The binder covers a mixed surface on the small ribosomal subunit protein eS24 from Caldisphaera, where leucines in loops and tyrosines in helices lie beside positively charged strand residues. All structures and effects here are computed, so each verdict reflects a predicted interface rather than an assay.

Target: MSKKINIDNDVYLEVLDEKENKLLERLEVYGIVHHELKSTPSRITLRKILSQAYSKDISQIFVKSIKTSYGQGISNVHIHIYNTPEFAKKYELKYIVDRNGGYTLEG

Starting binder: QLLSKKDEAKVQFMMDNFPKYYNKSKSMFESQGGDDEEAMKAFMLRFLRNEAIKLGLSKMAIEIGLTLFEDNIDYMQDQ

Backbone model:
């Protein structure tokens, strides 16, 4: 049974699978964002929502990929959630960190 | 998993040279007539495993390095 995480009115993440990668000390989260008639949520928005849902600091959460289906209001997502901020700094690729707005969100 | 400083340096060396390994393995795969993205990724990872063995990475360091390399290949194919 898939888990549902609300993002906004009528926008939600359906978690399809969670795979633990013990070598990198991170959780691989695969899912579908449903956003019919709305824009694809930003990586930063997803990181904030997932921080609350998984009880992890934002610096531990990165959206590896978000791929929106052509003409559809759904997006496939692959997310990295590290066990600690230290492992995120050790293993997350700079490209992914940069696309996600850095380790921490500056306000 | 924690790597020794020696293994960390070797993994970093391979990651610093990612474009070289990516382009070389891509060229090799295509010269054999390959055009499938998933087959290409599998070929690239086998190539990288052999390079990591040549550099003397421990078994654990190889698996960590290949996972990081796979993430990078996925990123490149999605651009």
């Amino acid at each position: 049974m898939s888990k549902k995480i609300n993002i906004d009115n009528d926008v939600y993440l359906e978690v399809l699978d969670e795979k633990e990668n013990k070598l990198l000390e991170r959780l691989e989260v695969y899912g579908i964002v449903h956003h019919e008639l709305k824009s694809t949520p930003s990586r930063i928005t997803l990181r904030k929502i997932l921080s609350q849902a998984y009880s992890k600091d934002i610096s531990q959460i990165f959206v590896k990929s978000i791929k929106t289906s052509y003409g559809q209001g759904i997006s496939n997502v692959h997310i990295h959630i590290y066990n600690t901020p230290e492992f995120a700094k050790k293993y997350e690729l700079k490209y992914i960190v940069d696309r996600n707005g850095g380790y921490t969100l500056e306000g | 998993q924690l790597l020794s400083k020696k293994d960390e340096a070797k993994v970093q060396f391979m990651m610093d040279n990612f474009p070289k390994y990516y382009n070389k393995s891509k060229s090799m795969f295509e010269s054999q007539g390959g055009d499938d993205e998933e087959a290409m990724k599998a070929f690239m990872l086998r190539f990288l495993r052999n390079e990591a063995i040549k550099l003397g990475l421990s078994k654990m360091a190889i698996e960590i390095g290949l996972t990081l390399f796979e993430d990078n290949i996925d990123y490149m194919q999605d651009q």

Each trial alters the 79-residue binder and is compared with the reference, the best design so far.

## Trial 1

Q: Binder Glu63 rests against target Leu23, and binder Asp78 grazes target Lys67. Do Glu63 to Trp and Asp78 to Tyr bring about stronger binding?

A: No, predicted binding weakens sharply, and no reliable complex emerges. Added bulk or lost negative charge could be responsible, at either position.

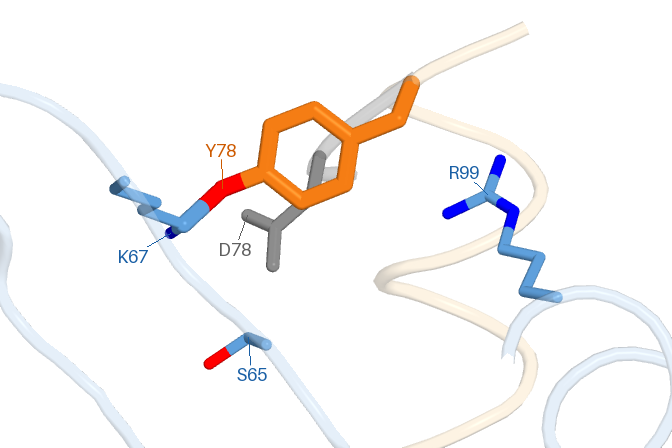
Asp78 to Tyr near target Ser65, Lys67 and Arg99, with the old side chain gray, the new orange and the target blue. Dashes in these pictures mark polar contacts in a single prediction; the description keeps to bonds found in a majority of the models.

## Trial 2

Q: Binder Asp71 forms salt bridges with target Arg26 and Lys64. Should we worry that Asp71 to Glu might wreck binding?

A: No, predicted binding is about the same. Glu keeps the Arg26 bridge, lies against Lys64 and gains a hydrogen bond to target Tyr95. Retaining the charge probably makes the extra length tolerable.

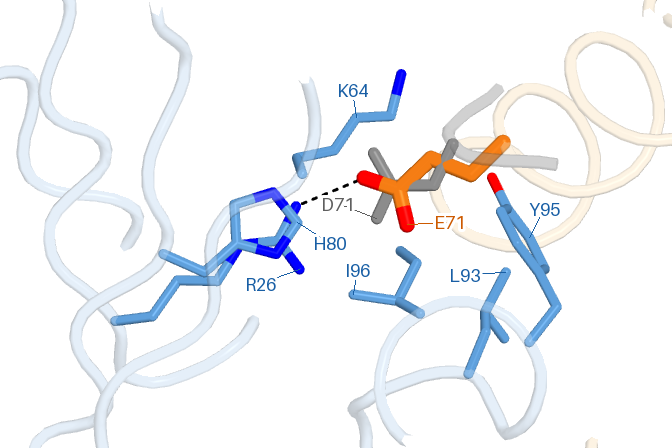
Asp71 to Glu near target Arg26, Lys64 and Tyr95.

## Trial 3

Q: Binder Ile64 contacts target Leu23 and Tyr91, while binder Tyr75 contacts target Tyr95 and Arg99. Would Ile64 to Trp with Tyr75 to Phe hurt the grip?

A: Yes, the predicted grip is much weaker, with no dependable pose. Trp may crowd its neighbours, but the lost Tyr hydroxyl could also matter.

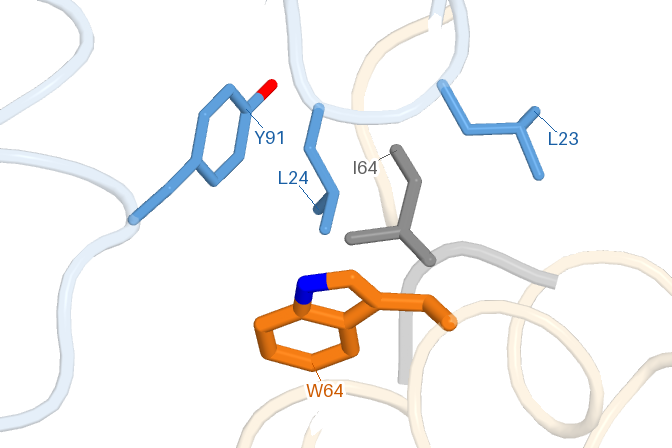
Ile64 to Trp near target Leu23, Leu24 and Tyr91.

## Trial 4

Q: In which direction does Ile64 to Tyr alone, between target Leu23 and Tyr91, push binding?

A: Steeply downward in the prediction, which leaves the binder's placement uncertain. This hydrophobic spot seems too tight for an aromatic ring.

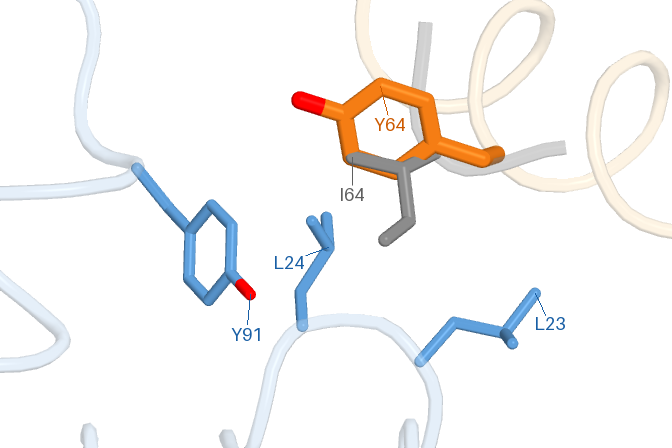
Ile64 to Tyr near target Leu23, Leu24 and Tyr91.

## Trial 5

Q: Binder Gln1 hydrogen-bonds to target Leu23 and Tyr91, and binder Leu68 leans on Tyr91. Do Gln1 to Leu and Leu68 to Asn strengthen binding?

A: No, computed binding falls greatly, and no convincing arrangement appears. Polar Asn plausibly suits the aromatic ring poorly, though the two effects cannot be separated.

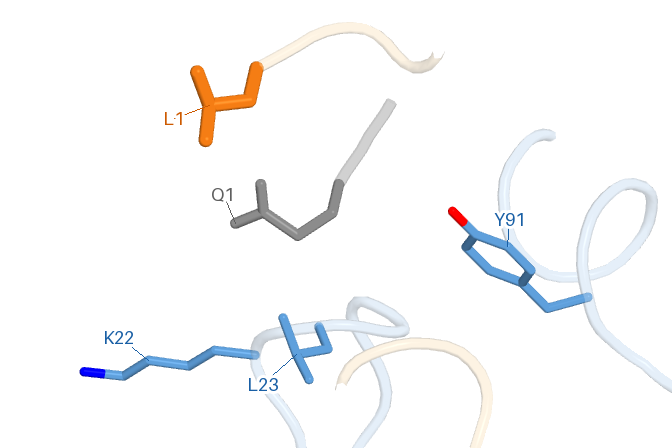
Gln1 to Leu, overlaid on the earlier pose, near target Lys22, Leu23 and Tyr91.

## Trial 6

Q: Binder Glu8 and Asp74 form salt bridges with target Lys90 and Lys64, respectively. Are Glu8 to Tyr and Asp74 to Ala cause for worry?

A: Yes, binding is predicted to worsen, and the pose becomes unreliable. Each substitution removes a lysine's charged partner, so either may contribute.

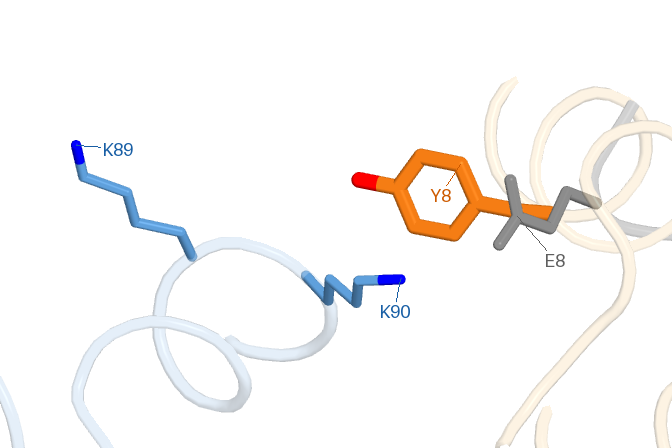
Glu8 to Tyr near target Lys89 and Lys90.

## Trial 7

Q: Binder Asp74 pairs with target Lys64, and binder Tyr75 lies against target Tyr95 and Arg99. Would Asp74 to Asn with Tyr75 to Ile loosen the hold?

A: Yes, it is expected to loosen greatly, with no trustworthy complex. A charge and an aromatic face disappear together, and either loss might explain it.

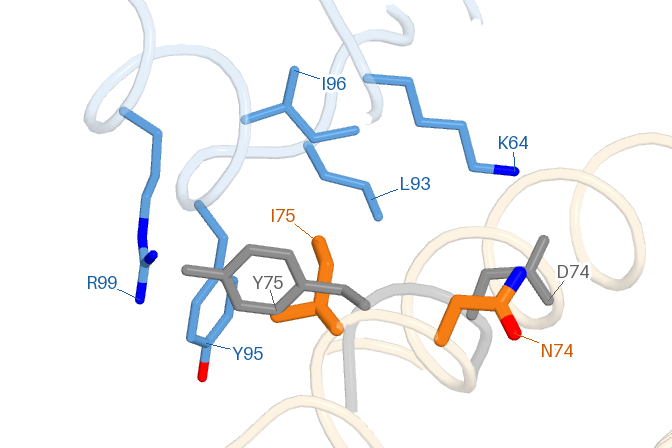
Tyr75 to Ile and Asp74 to Asn, overlaid on the earlier pose, near target Lys64, Tyr95 and Arg99.

## Trial 8

Q: Binder Asn72, in helix 3, sits against target Leu93. Which way does Asn72 to Gly push binding?

A: Strongly upward in the prediction, and this becomes the reference. Gly only grazes Leu93, but binder Phe18 now reaches target Tyr95, and binder Leu68 reaches target Leu24. Although Gly usually destabilizes helices, removing the side chain may let the surfaces settle closer.

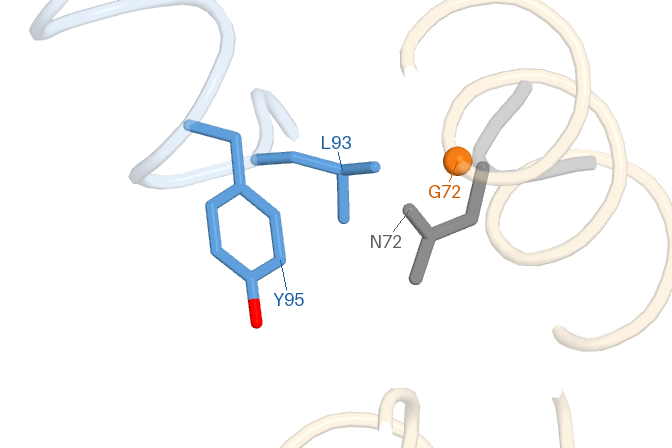
Asn72 to Gly near target Leu93 and Tyr95.

## Trial 9

Q: Binder Pro19 brushes target Tyr95, and binder Ile64 now leans on target Tyr91. Do Pro19 to Asp and Ile64 to Val bring about stronger binding?

A: Yes, stronger binding is predicted, and both are carried forward. Asp19 hydrogen-bonds to Tyr95, which binder Met76 also meets, while Val64 touches target Leu23 and Tyr91. The new bond, the compact side chain or both may help.

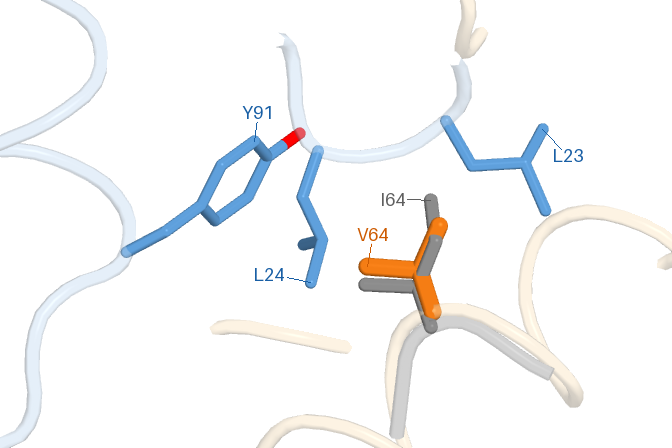
Ile64 to Val near target Leu23, Leu24 and Tyr91.

## Trial 10

Q: Binder Gln1 now skims target Glu25, and binder Leu2 has no lasting partner. Might Gln1 to Asn and Leu2 to Tyr wreck binding?

A: No, they seem to leave predicted binding alone, so the reference stays. Asn1 hydrogen-bonds to target Leu23, Glu25 and Tyr91, while Tyr2 stays free. Bonds from a presumably flexible chain end may be worth little.

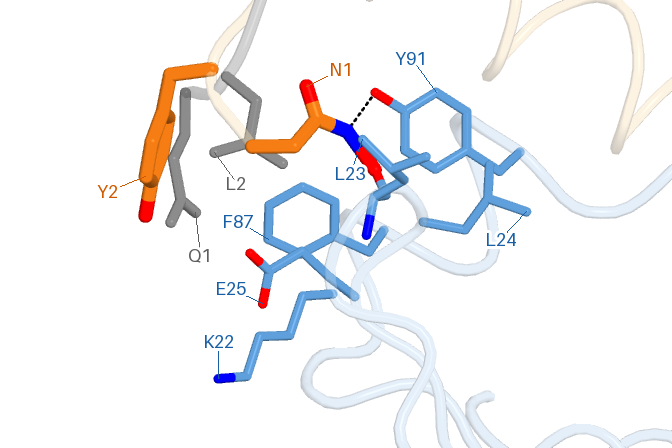
Gln1 to Asn and Leu2 to Tyr, with the old binder overlaid on the new pose, near target Leu23, Glu25 and Tyr91.

## Trial 11

Q: Binder Gln1 and Met15 lightly touch target Glu25 and Leu93, respectively. Would Gln1 to Asn with Met15 to Tyr hurt the grip?

A: Yes, the modelled grip weakens greatly. Asn1 hydrogen-bonds to target Tyr91, and Tyr15 to the backbone of target Glu92 and Lys94. However, binder Val64 loses Tyr91, and binder Glu8 stops resting on target Lys90. The new ring may displace them, though it is not tested alone.

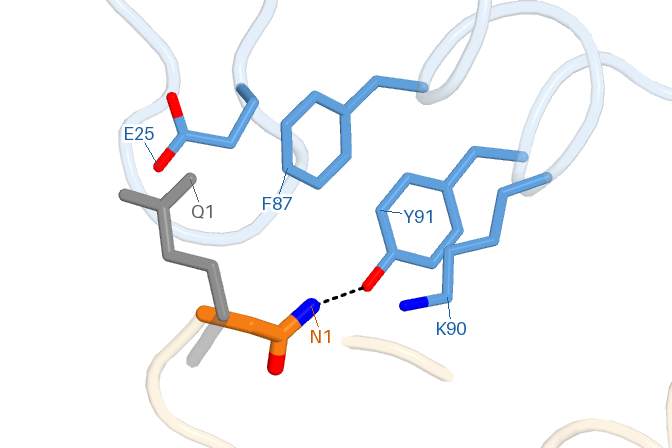
Gln1 to Asn near target Glu25, Lys90 and Tyr91.

## Trial 12

Q: Binder Asp71 bridges target Arg26 and Lys64, close to the like-charged target Glu92. Where does Asp71 to Asn push binding?

A: Far downward in the prediction, with no credible pose. Asn keeps the size and loses the charge, whereas Glu kept the charge and was tolerated. Attraction to the basic pair apparently outweighs repulsion from Glu92.

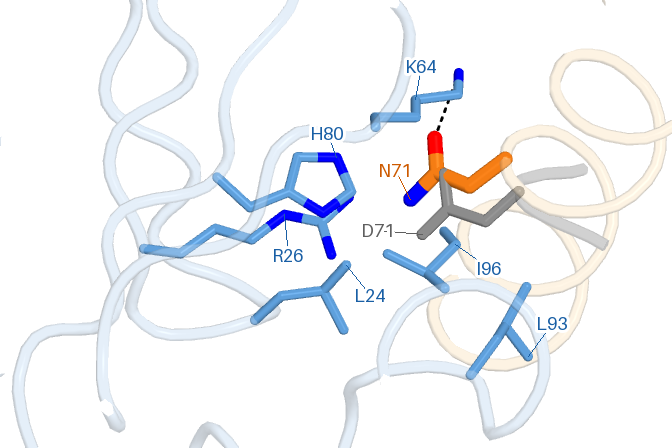
Asp71 to Asn near target Arg26, Lys64 and His80.

## Trial 13

Q: Binder Leu2 has no stable contact, and binder Leu3 grazes target Tyr91. Do Leu2 to Ile and Leu3 to Val strengthen binding?

A: No, predicted binding weakens. Ile2 reaches target Leu23 and Val3 loses contact, a small exchange that does not explain the decline.

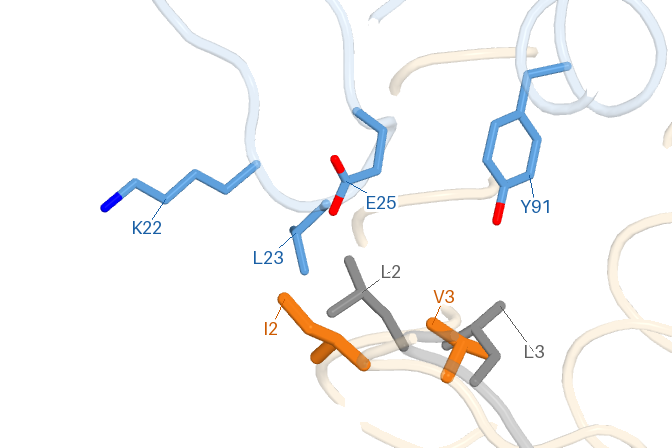
Leu2 to Ile and Leu3 to Val near target Leu23 and Tyr91.

## Trial 14

Q: Binder Leu3 brushes target Tyr91, and binder Leu68 contacts target Leu24 and Tyr91. Should Leu3 to Phe with Leu68 to Trp worry us?

A: Yes, binding is predicted to worsen considerably. Phe3 remains peripheral, while Trp68 meets target Tyr91 and Leu93 and hydrogen-bonds to the Tyr91 backbone. Binder Met60 loses target Leu23, and binder Asp78 its bridge to target Arg99. Trp may shift the helix, though Phe3 could contribute.

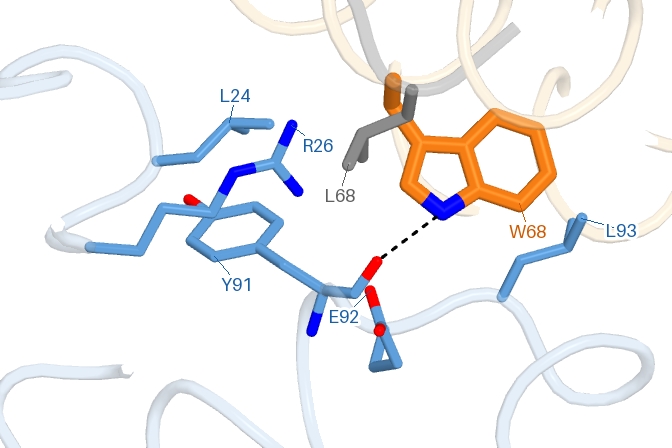
Leu68 to Trp near target Leu24, Tyr91 and Leu93.

## Trial 15

Q: Would Leu68 to Ile alone, beside target Leu24 and Tyr91, hurt the binder's grip?

A: No, it improves the predicted grip and joins the reference. Ile68 contacts Tyr91 and target Leu93, while binder Met15 gains Tyr91 and binder Phe18 gains Leu93. Branching nearer the backbone may let both binder helices fit around these residues.

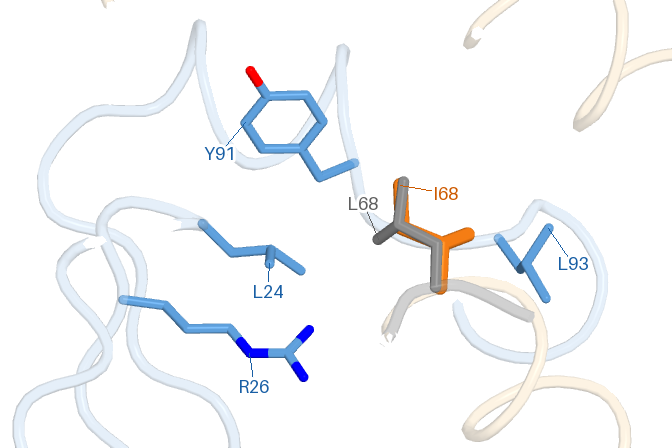
Leu68 to Ile near target Leu24, Tyr91 and Leu93.

## Trial 16

Q: Binder Ile68 sits against target Tyr91 and Leu93. In which direction does Ile68 to Trp push binding?

A: Downward, by prediction. Trp keeps both partners and hydrogen-bonds to the Tyr91 backbone, but binder Glu8 loses its bond to Tyr91, and binder Met60 again leaves target Leu23. The bulk seems to cost more than the new bond returns.

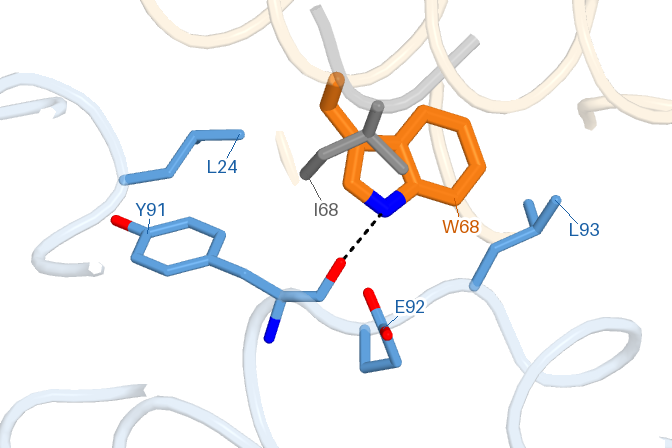
Ile68 to Trp near target Tyr91, Glu92 and Leu93.

## Trial 17

Q: Binder Gly72 makes only glancing contact with target Leu93. Does Gly72 to Glu bring about stronger binding?

A: No, predicted binding drops steeply, and the pose is uncertain. With both Asn and Glu faring worse than Gly, there seems to be little room for a polar side chain beside Leu93.

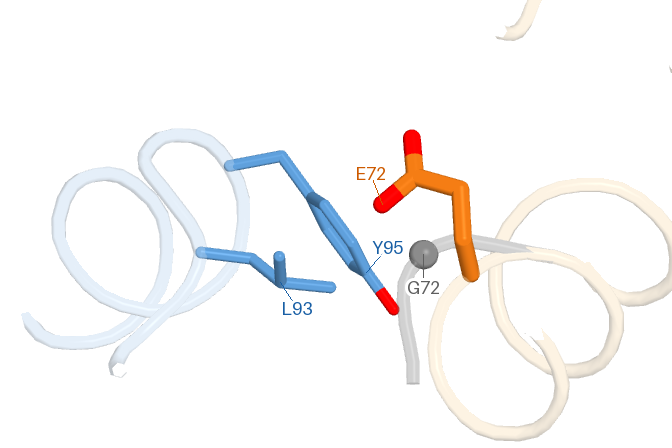
Gly72 to Glu near target Leu93 and Tyr95.

## What the target wants

The best design comes from trial 15 and carries Pro19 to Asp, Ile64 to Val, Leu68 to Ile and Asn72 to Gly. Its interface is confidently modelled, and its predicted binding far exceeds that of the start.

Final binder: QLLSKKDEAKVQFMMDNFDKYYNKSKSMFESQGGDDEEAMKAFMLRFLRNEAIKLGLSKMAIEVGLTIFEDGIDYMQDQ

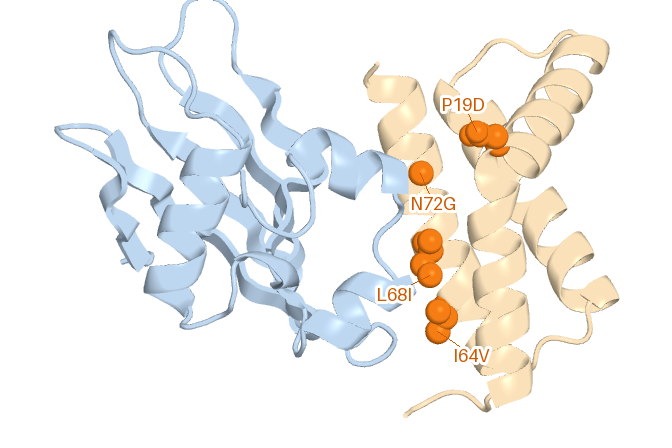
The final complex, with the target pale blue, the binder pale orange and the substituted side chains as orange spheres.

The predictions favor compact hydrophobic residues at binder positions 64 and 68, against target Leu23, Tyr91 and Leu93, with Gly at 72 leaving room. Binder Met15, Phe18, Met60, Thr67, Tyr75 and Met76 extend this cover, reaching target Leu24 and Tyr95 as well. Binder Asp19 offers Tyr95 a hydrogen bond, though its benefit is never separated from that of Val64.

They also favor a negative charge at binder position 71, facing target Arg26 and Lys64. Binder Glu8 and Asp74 supply further salt bridges, but are tested only alongside other substitutions.

The predictions argue against large rings at 64 and 68, polar side chains at 72 and neutralizing 71. Extra hydrogen bonds appear to offer little when they come from the chain's tip or disturb the surrounding fit.